The target is a molybdenum-binding protein from Campylobacterales, possibly just one domain of it.

Target sequence: MANQAEIIKQYLNENGKINCLDGFKLARKLNIDPGEIAELTKKYGIKIDNCELGVFGDNDFGERRDDIYEKLSLKADNEKKLECSVAWEVAQEFSLKKVGSTTKKSDIEVIYCQLGCFRRRIHHGSKS

Starting nanobody, numbered sequentially along the chain: EVQLVESGGGLVQAGGSLRLSCVASGIDVKYRDFAWYRQPPGNERDWVATIMPPGIYYADSVKGRFTVSRDNAKNTLYLQMNSLEPEDTATYYCWDRRSKIWGQGTLVTVSS

Here is the predicted structure of the unmutated complex.
Amino acid sequence: MANQAEIIKQYLNENGKINCLDGFKLARKLNIDPGEIAELTKKYGIKIDNCELGVFGDNDFGERRDDIYEKLSLKADNEKKLECSVAWEVAQEFSLKKVGSTTKKSDIEVIYCQLGCFRRRIHHGSKS
Amino acid sequence: EVQLVESGGGLVQAGGSLRLSCVASGIDVKYRDFAWYRQPPGNERDWVATIMPPGIYYADSVKGRFTVSRDNAKNTLYLQMNSLEPEDTATYYCWDRRSKIWGQGTLVTVSS
């Protein structure tokens, strides 16, 4: 029977981290609350990587779309902060890649990671 | 501020069904991550289910018997519980991960 550490190891990328999308798959495999994934993997010294909204990692993002930006801006607060879940809801209308490309190339600050990686956007000097 | 109010608990016989509600205020349920947890008598809280944009996640012990949904118009989350077993006896809580606010809970008692 595979233990928790062995299951987590199956989801590591080439840099020994777990890509954001794989964090959700890992939660299904482990039968745990996906919101607890970052805290769990941190206990094993493993970080989440390649945020789909561009907060961290090296995902390859495309062009910003002004129509997506307008929808995101309407849902952001007066400080241009936008919750990860809200961005993902908008992505159901477009795509996660297009929304992430827009957030990455905009003044919108993504907050409250769904996997628990951050509550506020992490700026230079922080690693995850 | 976020407030969550659970309702719908009660006494039910094994094999029966209940539908729990969690009415939210101060937030829009459409855009939030929510979870249902339960606390059996004398035990710690156990994760039951989570609803978030990537999908709905269920603990193995309830999978196939419980269904989470939301009604955005009523700003309400639901937990439909079917084929109830005595082991499902617990106080059920909804939980908003972002604010870390719990509801006050609703007691479900499943008699054999």

All structures here are computed, and so is every verdict on whether a change strengthens, weakens or maintains binding; nothing is measured.

## Variant 1: A35V/T50S

The binder's A35, in CDR1, only grazes target D33. Its T50, in CDR2, hydrogen bonds to that aspartate and packs against target P34. Given A35V/T50S, predicted binding drops, so the starting design remains the current lead.

V35 adds no real contact. S50 keeps the hydrogen bond but loses P34, and the binder's Y31 and M52 also shed some packing. Threonine's methyl group may be useful here, although the valine could share the blame.

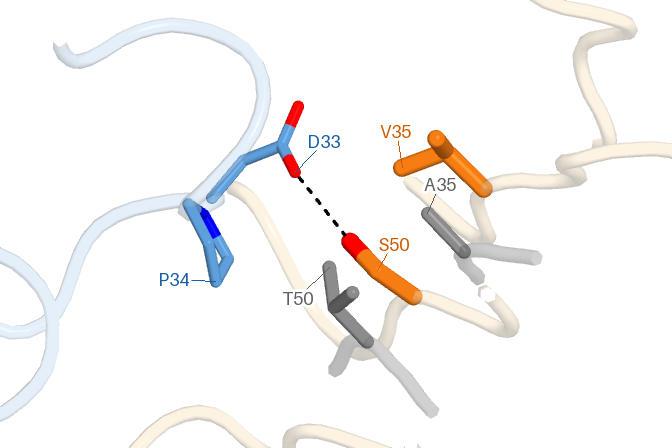
T50S and A35V near target D33 and P34, with old side chains in gray, new ones in orange and target residues in blue. In every panel, a dashed line is a polar contact in that particular model; the text goes by what most predictions agree on, which may be fewer bonds.

## Variant 2: Y31F/R97Q

The binder's Y31, in CDR1, hydrogen bonds to target K75 and lies against K75, V86 and E89. R97, in CDR3, skims target G35 and Q114. The complex bearing Y31F/R97Q is predicted to be looser than with the current lead.

F31 retains V86 and E89 and gains a backbone hydrogen bond to target S85, but loses K75. Q97 stays peripheral. The missing hydroxyl or the missing positive charge could be responsible.

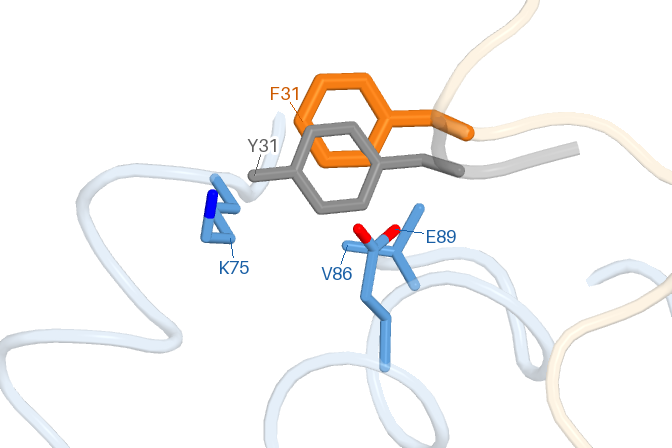
Y31F beside target K75, V86 and E89.

## Variant 3: Y57G/K100R

The binder's Y57, in CDR2, rests on target R28 and P34, while K100, in CDR3, sits near the like charge of target R119. Introduced together, Y57G/K100R give a severely compromised predicted affinity.

No reliable complex emerges, so there are no new contacts to inspect. Glycine removes the whole ring and makes the backbone more flexible, which seems likelier to matter than exchanging one positive side chain for another.

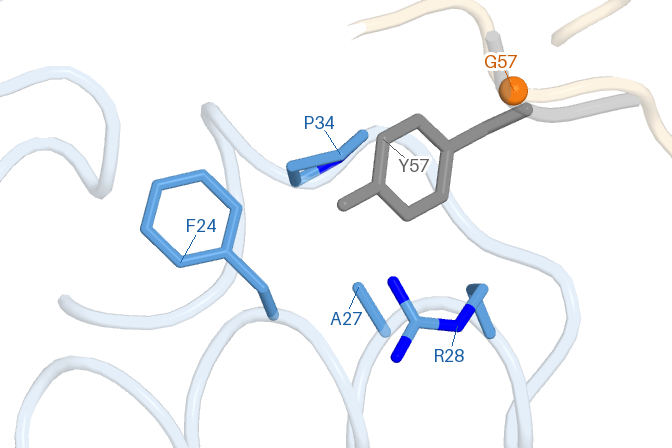
Y57G with target F24, A27, R28 and P34.

## Variant 4: D33Q/I56F

The binder's own D33, in CDR1, hydrogen bonds to target S85. Its I56, in CDR2, bonds to target R28 through the backbone. With D33Q/I56F in place, modelled binding falls.

Q33 packs on target Q114 instead, and F56 finds no lasting partner. The salt bridge from binder R32 to target E83 also goes. CDR2 picks up some packing, but apparently too little to offset the lost polar contacts.

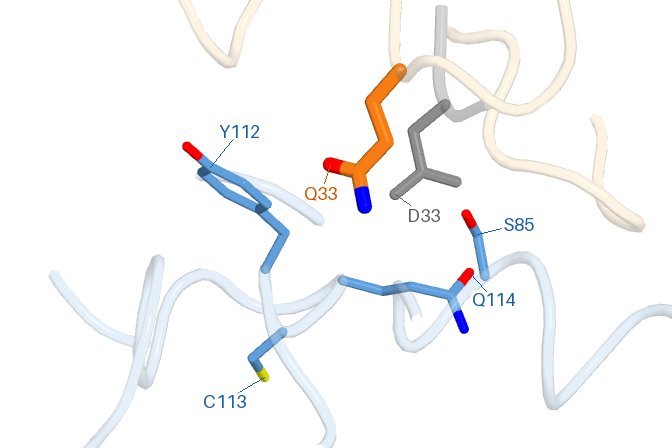
D33Q among target S85, Y112, C113 and Q114.

## Variant 5: D33K/P54A

This variant again replaces the binder's D33, the partner of target S85, along with P54, which sits against target F24 and W88. Carrying D33K/P54A, the binder is expected to bind worse than the current lead.

K33 reaches the backbone of target C113 and packs on Q114. A54 keeps both aromatic neighbors and adds a backbone bond to Q114. However, binder Y37 loses its hydrogen bond to target D33, and binder M52 leaves target F24. The new contacts may come at the cost of the surrounding fit.

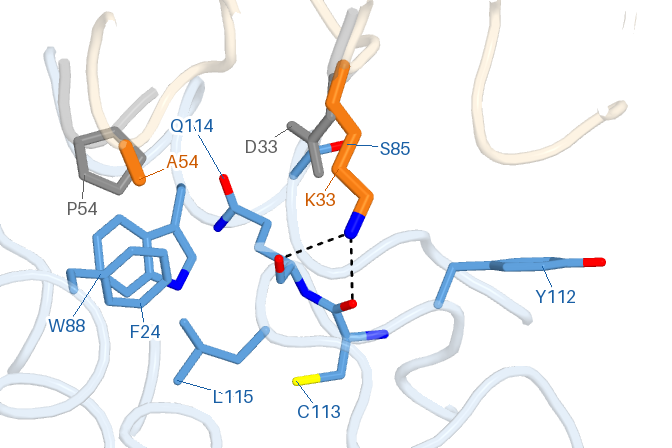
P54A and D33K with target F24, S85, W88 and Y112 through L115.

## Variant 6: M52F/I56F

The binder's M52, in CDR2, packs on target F24 and P34, and I56 makes its backbone bond to target R28. Given M52F/I56F, predicted binding stays about level, and the current lead is kept.

F52 holds on to P34 and trades F24 for target S85 and Q114, while F56 again lacks a steady contact. Binder W47 and P54 gain packing, but Y31 loses some and R32 loses its salt bridge. The gains and losses seem to cancel.

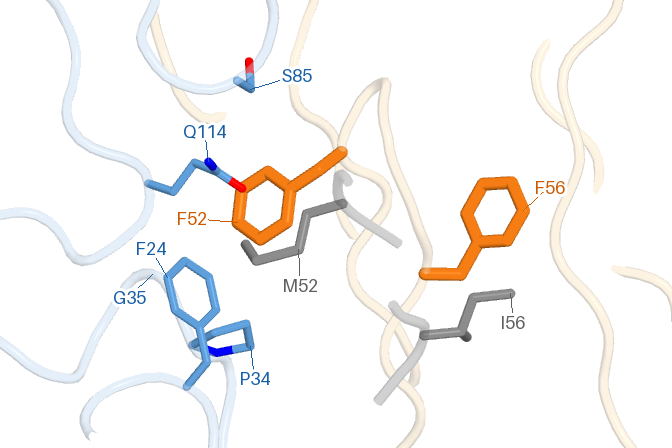
M52F and I56F with target F24, P34, G35, S85 and Q114.

## Variant 7: M52I/W95K

Here the binder's M52, lying against target F24 and P34, changes along with W95, a CDR3 residue that just brushes target D33. The complex bearing M52I/W95K is predicted to be far looser than with the current lead.

The binder cannot be placed with confidence. Isoleucine branches close to the backbone and may fit poorly where methionine and phenylalanine are accepted. Alternatively, W95 may support the binder's own structure in a way that lysine cannot.

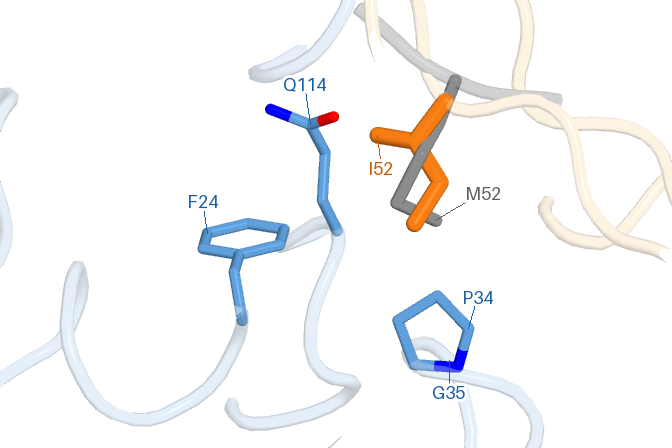
M52I laid onto the earlier design's pose, near target F24, P34, G35 and Q114.

## Variant 8: R32K/Y57L

The binder's R32, in CDR1, forms a salt bridge with target E83, and Y57 lies on target R28 and P34. Introduced into the binder, R32K/Y57L sharply reduce the computed affinity.

Again there is no dependable binding geometry. Lysine keeps the charge, and variant 6 holds level without that salt bridge, so suspicion falls on position 57. Leucine is hydrophobic but lacks a flat face to lay against arginine and proline.

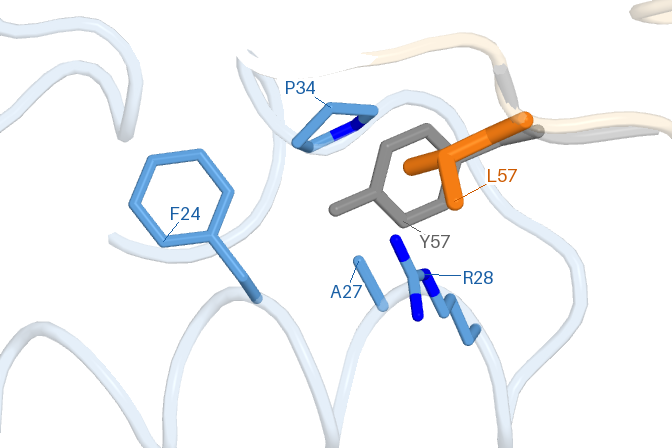
Y57L with target F24, A27, R28 and P34.

## Variant 9: Y58E/A59L

The binder's Y58 and A59, at the end of CDR2, are both only marginally in touch with target N31. With Y58E/A59L in place, predicted binding rises, and this variant becomes the current lead.

E58 makes a backbone hydrogen bond to N31, L59 remains marginal, and binder P53 loses its packing on target Q114. Since the new bond comes from the backbone, the pair may help by adjusting how this stretch lies. The contacts do not show which side chain matters.

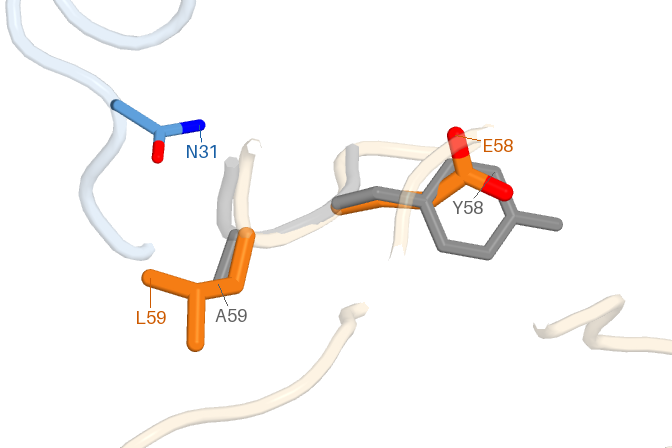
Y58E and A59L next to target N31.

## Variant 10: P53S/K100R

In the current lead, the binder's P53 packs on target S85, W88 and E89, with a backbone bond to Q92. K100 is still near target R119. Carrying P53S/K100R, the binder is predicted to bind better, and both replacements are carried forward.

S53 stays against W88, hydrogen bonds to the backbone of S85, and engages target Q114 through both side chain and backbone. Serine offers a hydroxyl and a backbone NH that proline lacks, which plausibly suits this polar spot. R100 packs on R119 despite their like charges and may also contribute. The gain comes even though binder R32 loses its bridge to target E83.

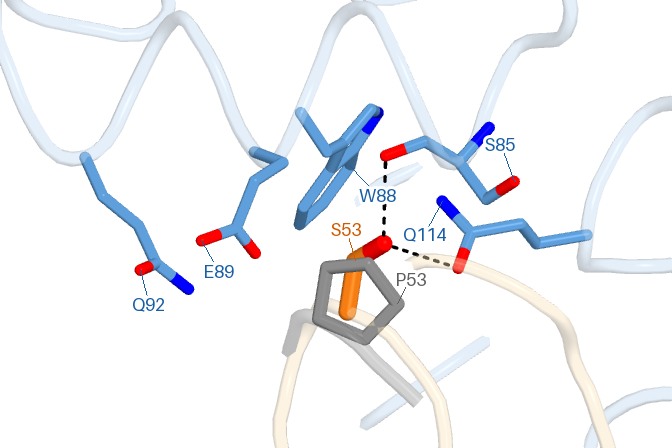
P53S among target S85, W88, E89, Q92 and Q114.

## Variant 11: R97L/R98K

The binder's R97 now forms a salt bridge with target D33, packs on G35 and bonds to its backbone. R98 bridges to target E83, packs on E83 and Y112, and makes a backbone bond to R119. Given R97L/R98K, modelled binding drops steeply.

L97 hardly reaches D33 or G35. K98 keeps the bridge and packing but loses the R119 bond, and binder M52 and S53 let go of target Q114. Putting a nonpolar side chain beside an aspartate is a likely cost, though the lysine may add to it.

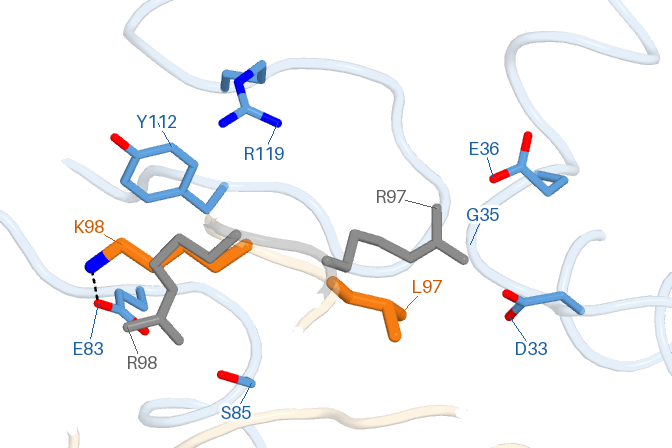
R98K and R97L with target D33, G35, E36, E83, S85, Y112 and R119.

## Variant 12: Y31W/Y57D

In the current lead, the binder's Y31 packs on target V86 and E89 and bonds to S85 through its backbone. Y57 spreads across target F24, A27, R28 and P34. The complex bearing Y31W/Y57D is expected to be much looser than with the current lead.

No trustworthy arrangement is found. Aspartate could in principle pair with R28, but it is short and charged and probably cannot cover this largely nonpolar patch. The tryptophan's effect cannot be read separately.

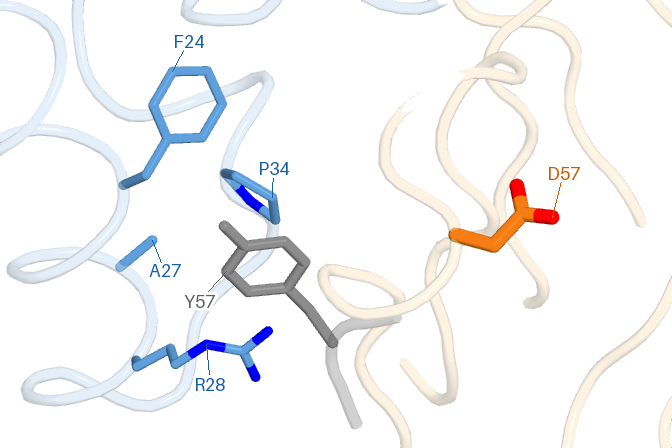
Y57D laid onto the earlier design's pose, beside target F24, A27, R28 and P34.

## Variant 13: D33L/Y57M

The binder's D33 by now only skims target S85 and Q114, while Y57 covers the patch from target F24 to P34. Introduced into the binder, D33L/Y57M give a greatly weakened predicted affinity.

L33 packs on Q114, and M57 keeps A27, R28 and P34 but misses F24. Binder S53 shifts toward target E89, giving up W88 and its side-chain bond to Q114. A flexible methionine may be a poor substitute for the ring, and leucine may disturb the contacts around Q114.

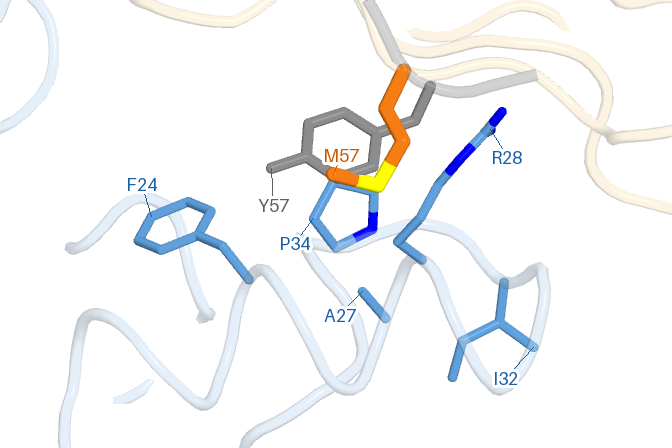
Y57M with target F24, A27, R28, I32 and P34.

## Variant 14: Y31G/R97H

This variant replaces the binder's Y31, which rests on target V86 and E89, and R97, which engages target D33 and G35. With Y31G/R97H in place, computed binding stays roughly level, and the current lead stands.

G31 loses the packing but keeps the backbone bond to target S85. H97 hydrogen bonds to target D33, and the binder's D33 gains packing on target Q114. The ring at 31 therefore looks dispensable in this setting, and histidine seems to do enough of arginine's job.

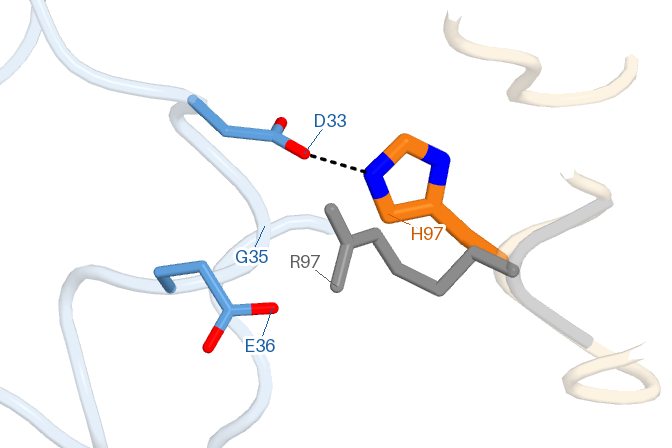
R97H near target D33, G35 and E36.

## Variant 15: Y31D/Y57L

Both binder tyrosines change: Y31 beside target V86 and E89, and Y57 on target F24, A27, R28 and P34. Carrying Y31D/Y57L, the binder is predicted to bind far worse than the current lead.

The model settles on no credible complex. Y57L accompanies the same result in variant 8, making it the common suspect. An aspartate at 31 may also be repelled by E89.

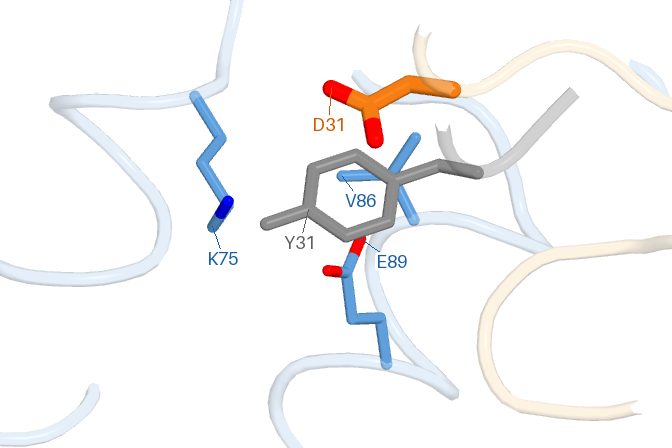
Y31D beside target K75, V86 and E89.

## Variant 16: S53F/Y57E

The binder's S53 hydrogen bonds to target S85 and Q114 and touches W88, while Y57 lies across target R28 and its neighbors. Given S53F/Y57E, predicted binding falls sharply.

The binder's placement becomes uncertain. Phenylalanine removes the hydroxyl and adds bulk where small residues have fitted, and glutamate puts a charge in place of the ring at 57. Either could be enough.

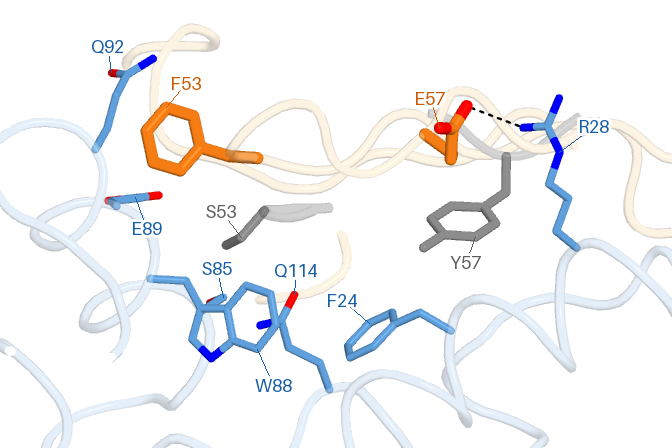
S53F and Y57E with target F24, R28, S85, W88, E89, Q92 and Q114.

## Variant 17: I56D/R97Q

The binder's I56 makes a backbone bond to target R28, and R97 pairs with target D33 and contacts G35. The complex bearing I56D/R97Q is predicted to be far looser than with the current lead.

No convincing bound structure appears. Glutamine cannot form the salt bridge, but histidine gets by with a hydrogen bond in variant 14, so charge may not be the whole explanation. Aspartate at 56 could also unsettle CDR2.

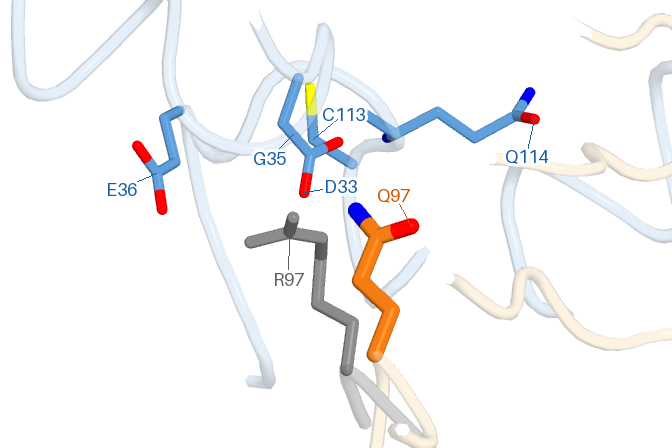
R97Q laid onto the earlier design's pose, near target D33, G35, E36, C113 and Q114.

## Variant 18: Y31W/D33P

The binder's Y31 packs on target V86 and E89, and its D33 makes only glancing contact with target S85 and Q114. Introduced into the binder, Y31W/D33P improve the predicted affinity, and this variant becomes the current lead.

W31 reaches target K75 as well as V86 and E89, keeping the backbone bond to S85, and P33 packs on S85. Between them, binder R32 regains its salt bridge with target E83, although Y57 slips off target F24. The larger ring and a stiffer CDR1 may both help. The result also suggests that Y57D is the problem in variant 12.

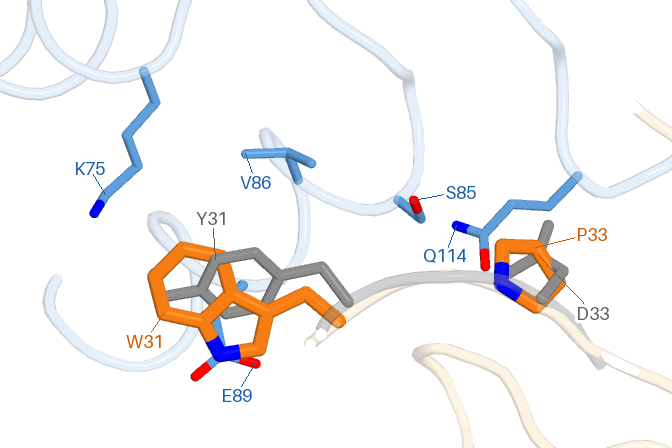
Y31W and D33P with target K75, S85, V86, E89 and Q114.

## What this target wants

The best design overall carries Y31W/D33P/P53S/Y58E/A59L/K100R. It is predicted to bind far better than the starting nanobody, with a confidently modelled interface.

Final sequence: EVQLVESGGGLVQAGGSLRLSCVASGIDVKWRPFAWYRQPPGNERDWVATIMSPGIYELDSVKGRFTVSRDNAKNTLYLQMNSLEPEDTATYYCWDRRSRIWGQGTLVTVSS

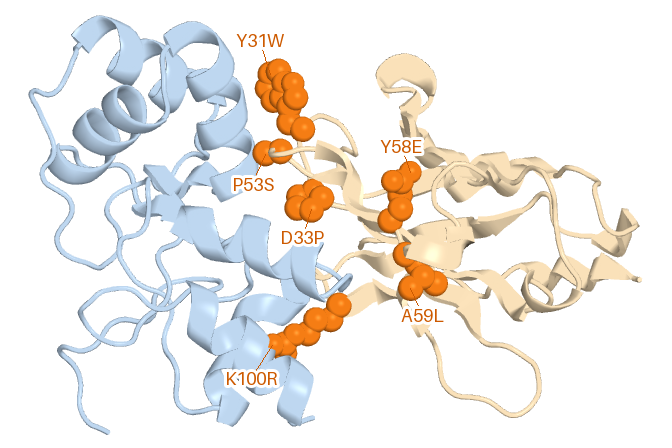
The whole final complex, with the target in pale blue, the binder in pale orange and side chains that differ from the start as orange spheres.

Every variant changes two positions, so preferences for single residues are inferences. The predictions most consistently favor keeping the binder's Y57 against target A27, R28 and P34. Every variant that puts glycine, leucine, methionine or an acid there fares far worse, though other aromatics are untested.

Elsewhere in CDR2, they favor M52 and P54 against the target's nonpolar F24, P34 and W88 surface, with phenylalanine tolerated at 52. Position 53 suits a small hydrogen-bonding residue that reaches target S85 and Q114. Binder I56 and E58 contribute backbone bonds to target R28 and N31, with E58 favored alongside L59. Binder Y37, W47, T50 and D60 hold the target's N31 to P34 stretch, and of these only T50 is ever varied.

In CDR1, the favored pairing is W31 over target K75, V86 and E89 with a compact P33 against S85, although glycine is tolerated at 31. Positive side chains suit the target's acidic residues: in the final model, binder R32 and R98 pair with E83, and R97 with D33 and E36. Binder R100 packs on target R119.

Beyond sparing Y57, the predictions argue against glutamine, lysine or leucine at binder position 33, leucine or glutamine at 97, bulk at 53, an acid at 31 or 56, and the M52I/W95K combination.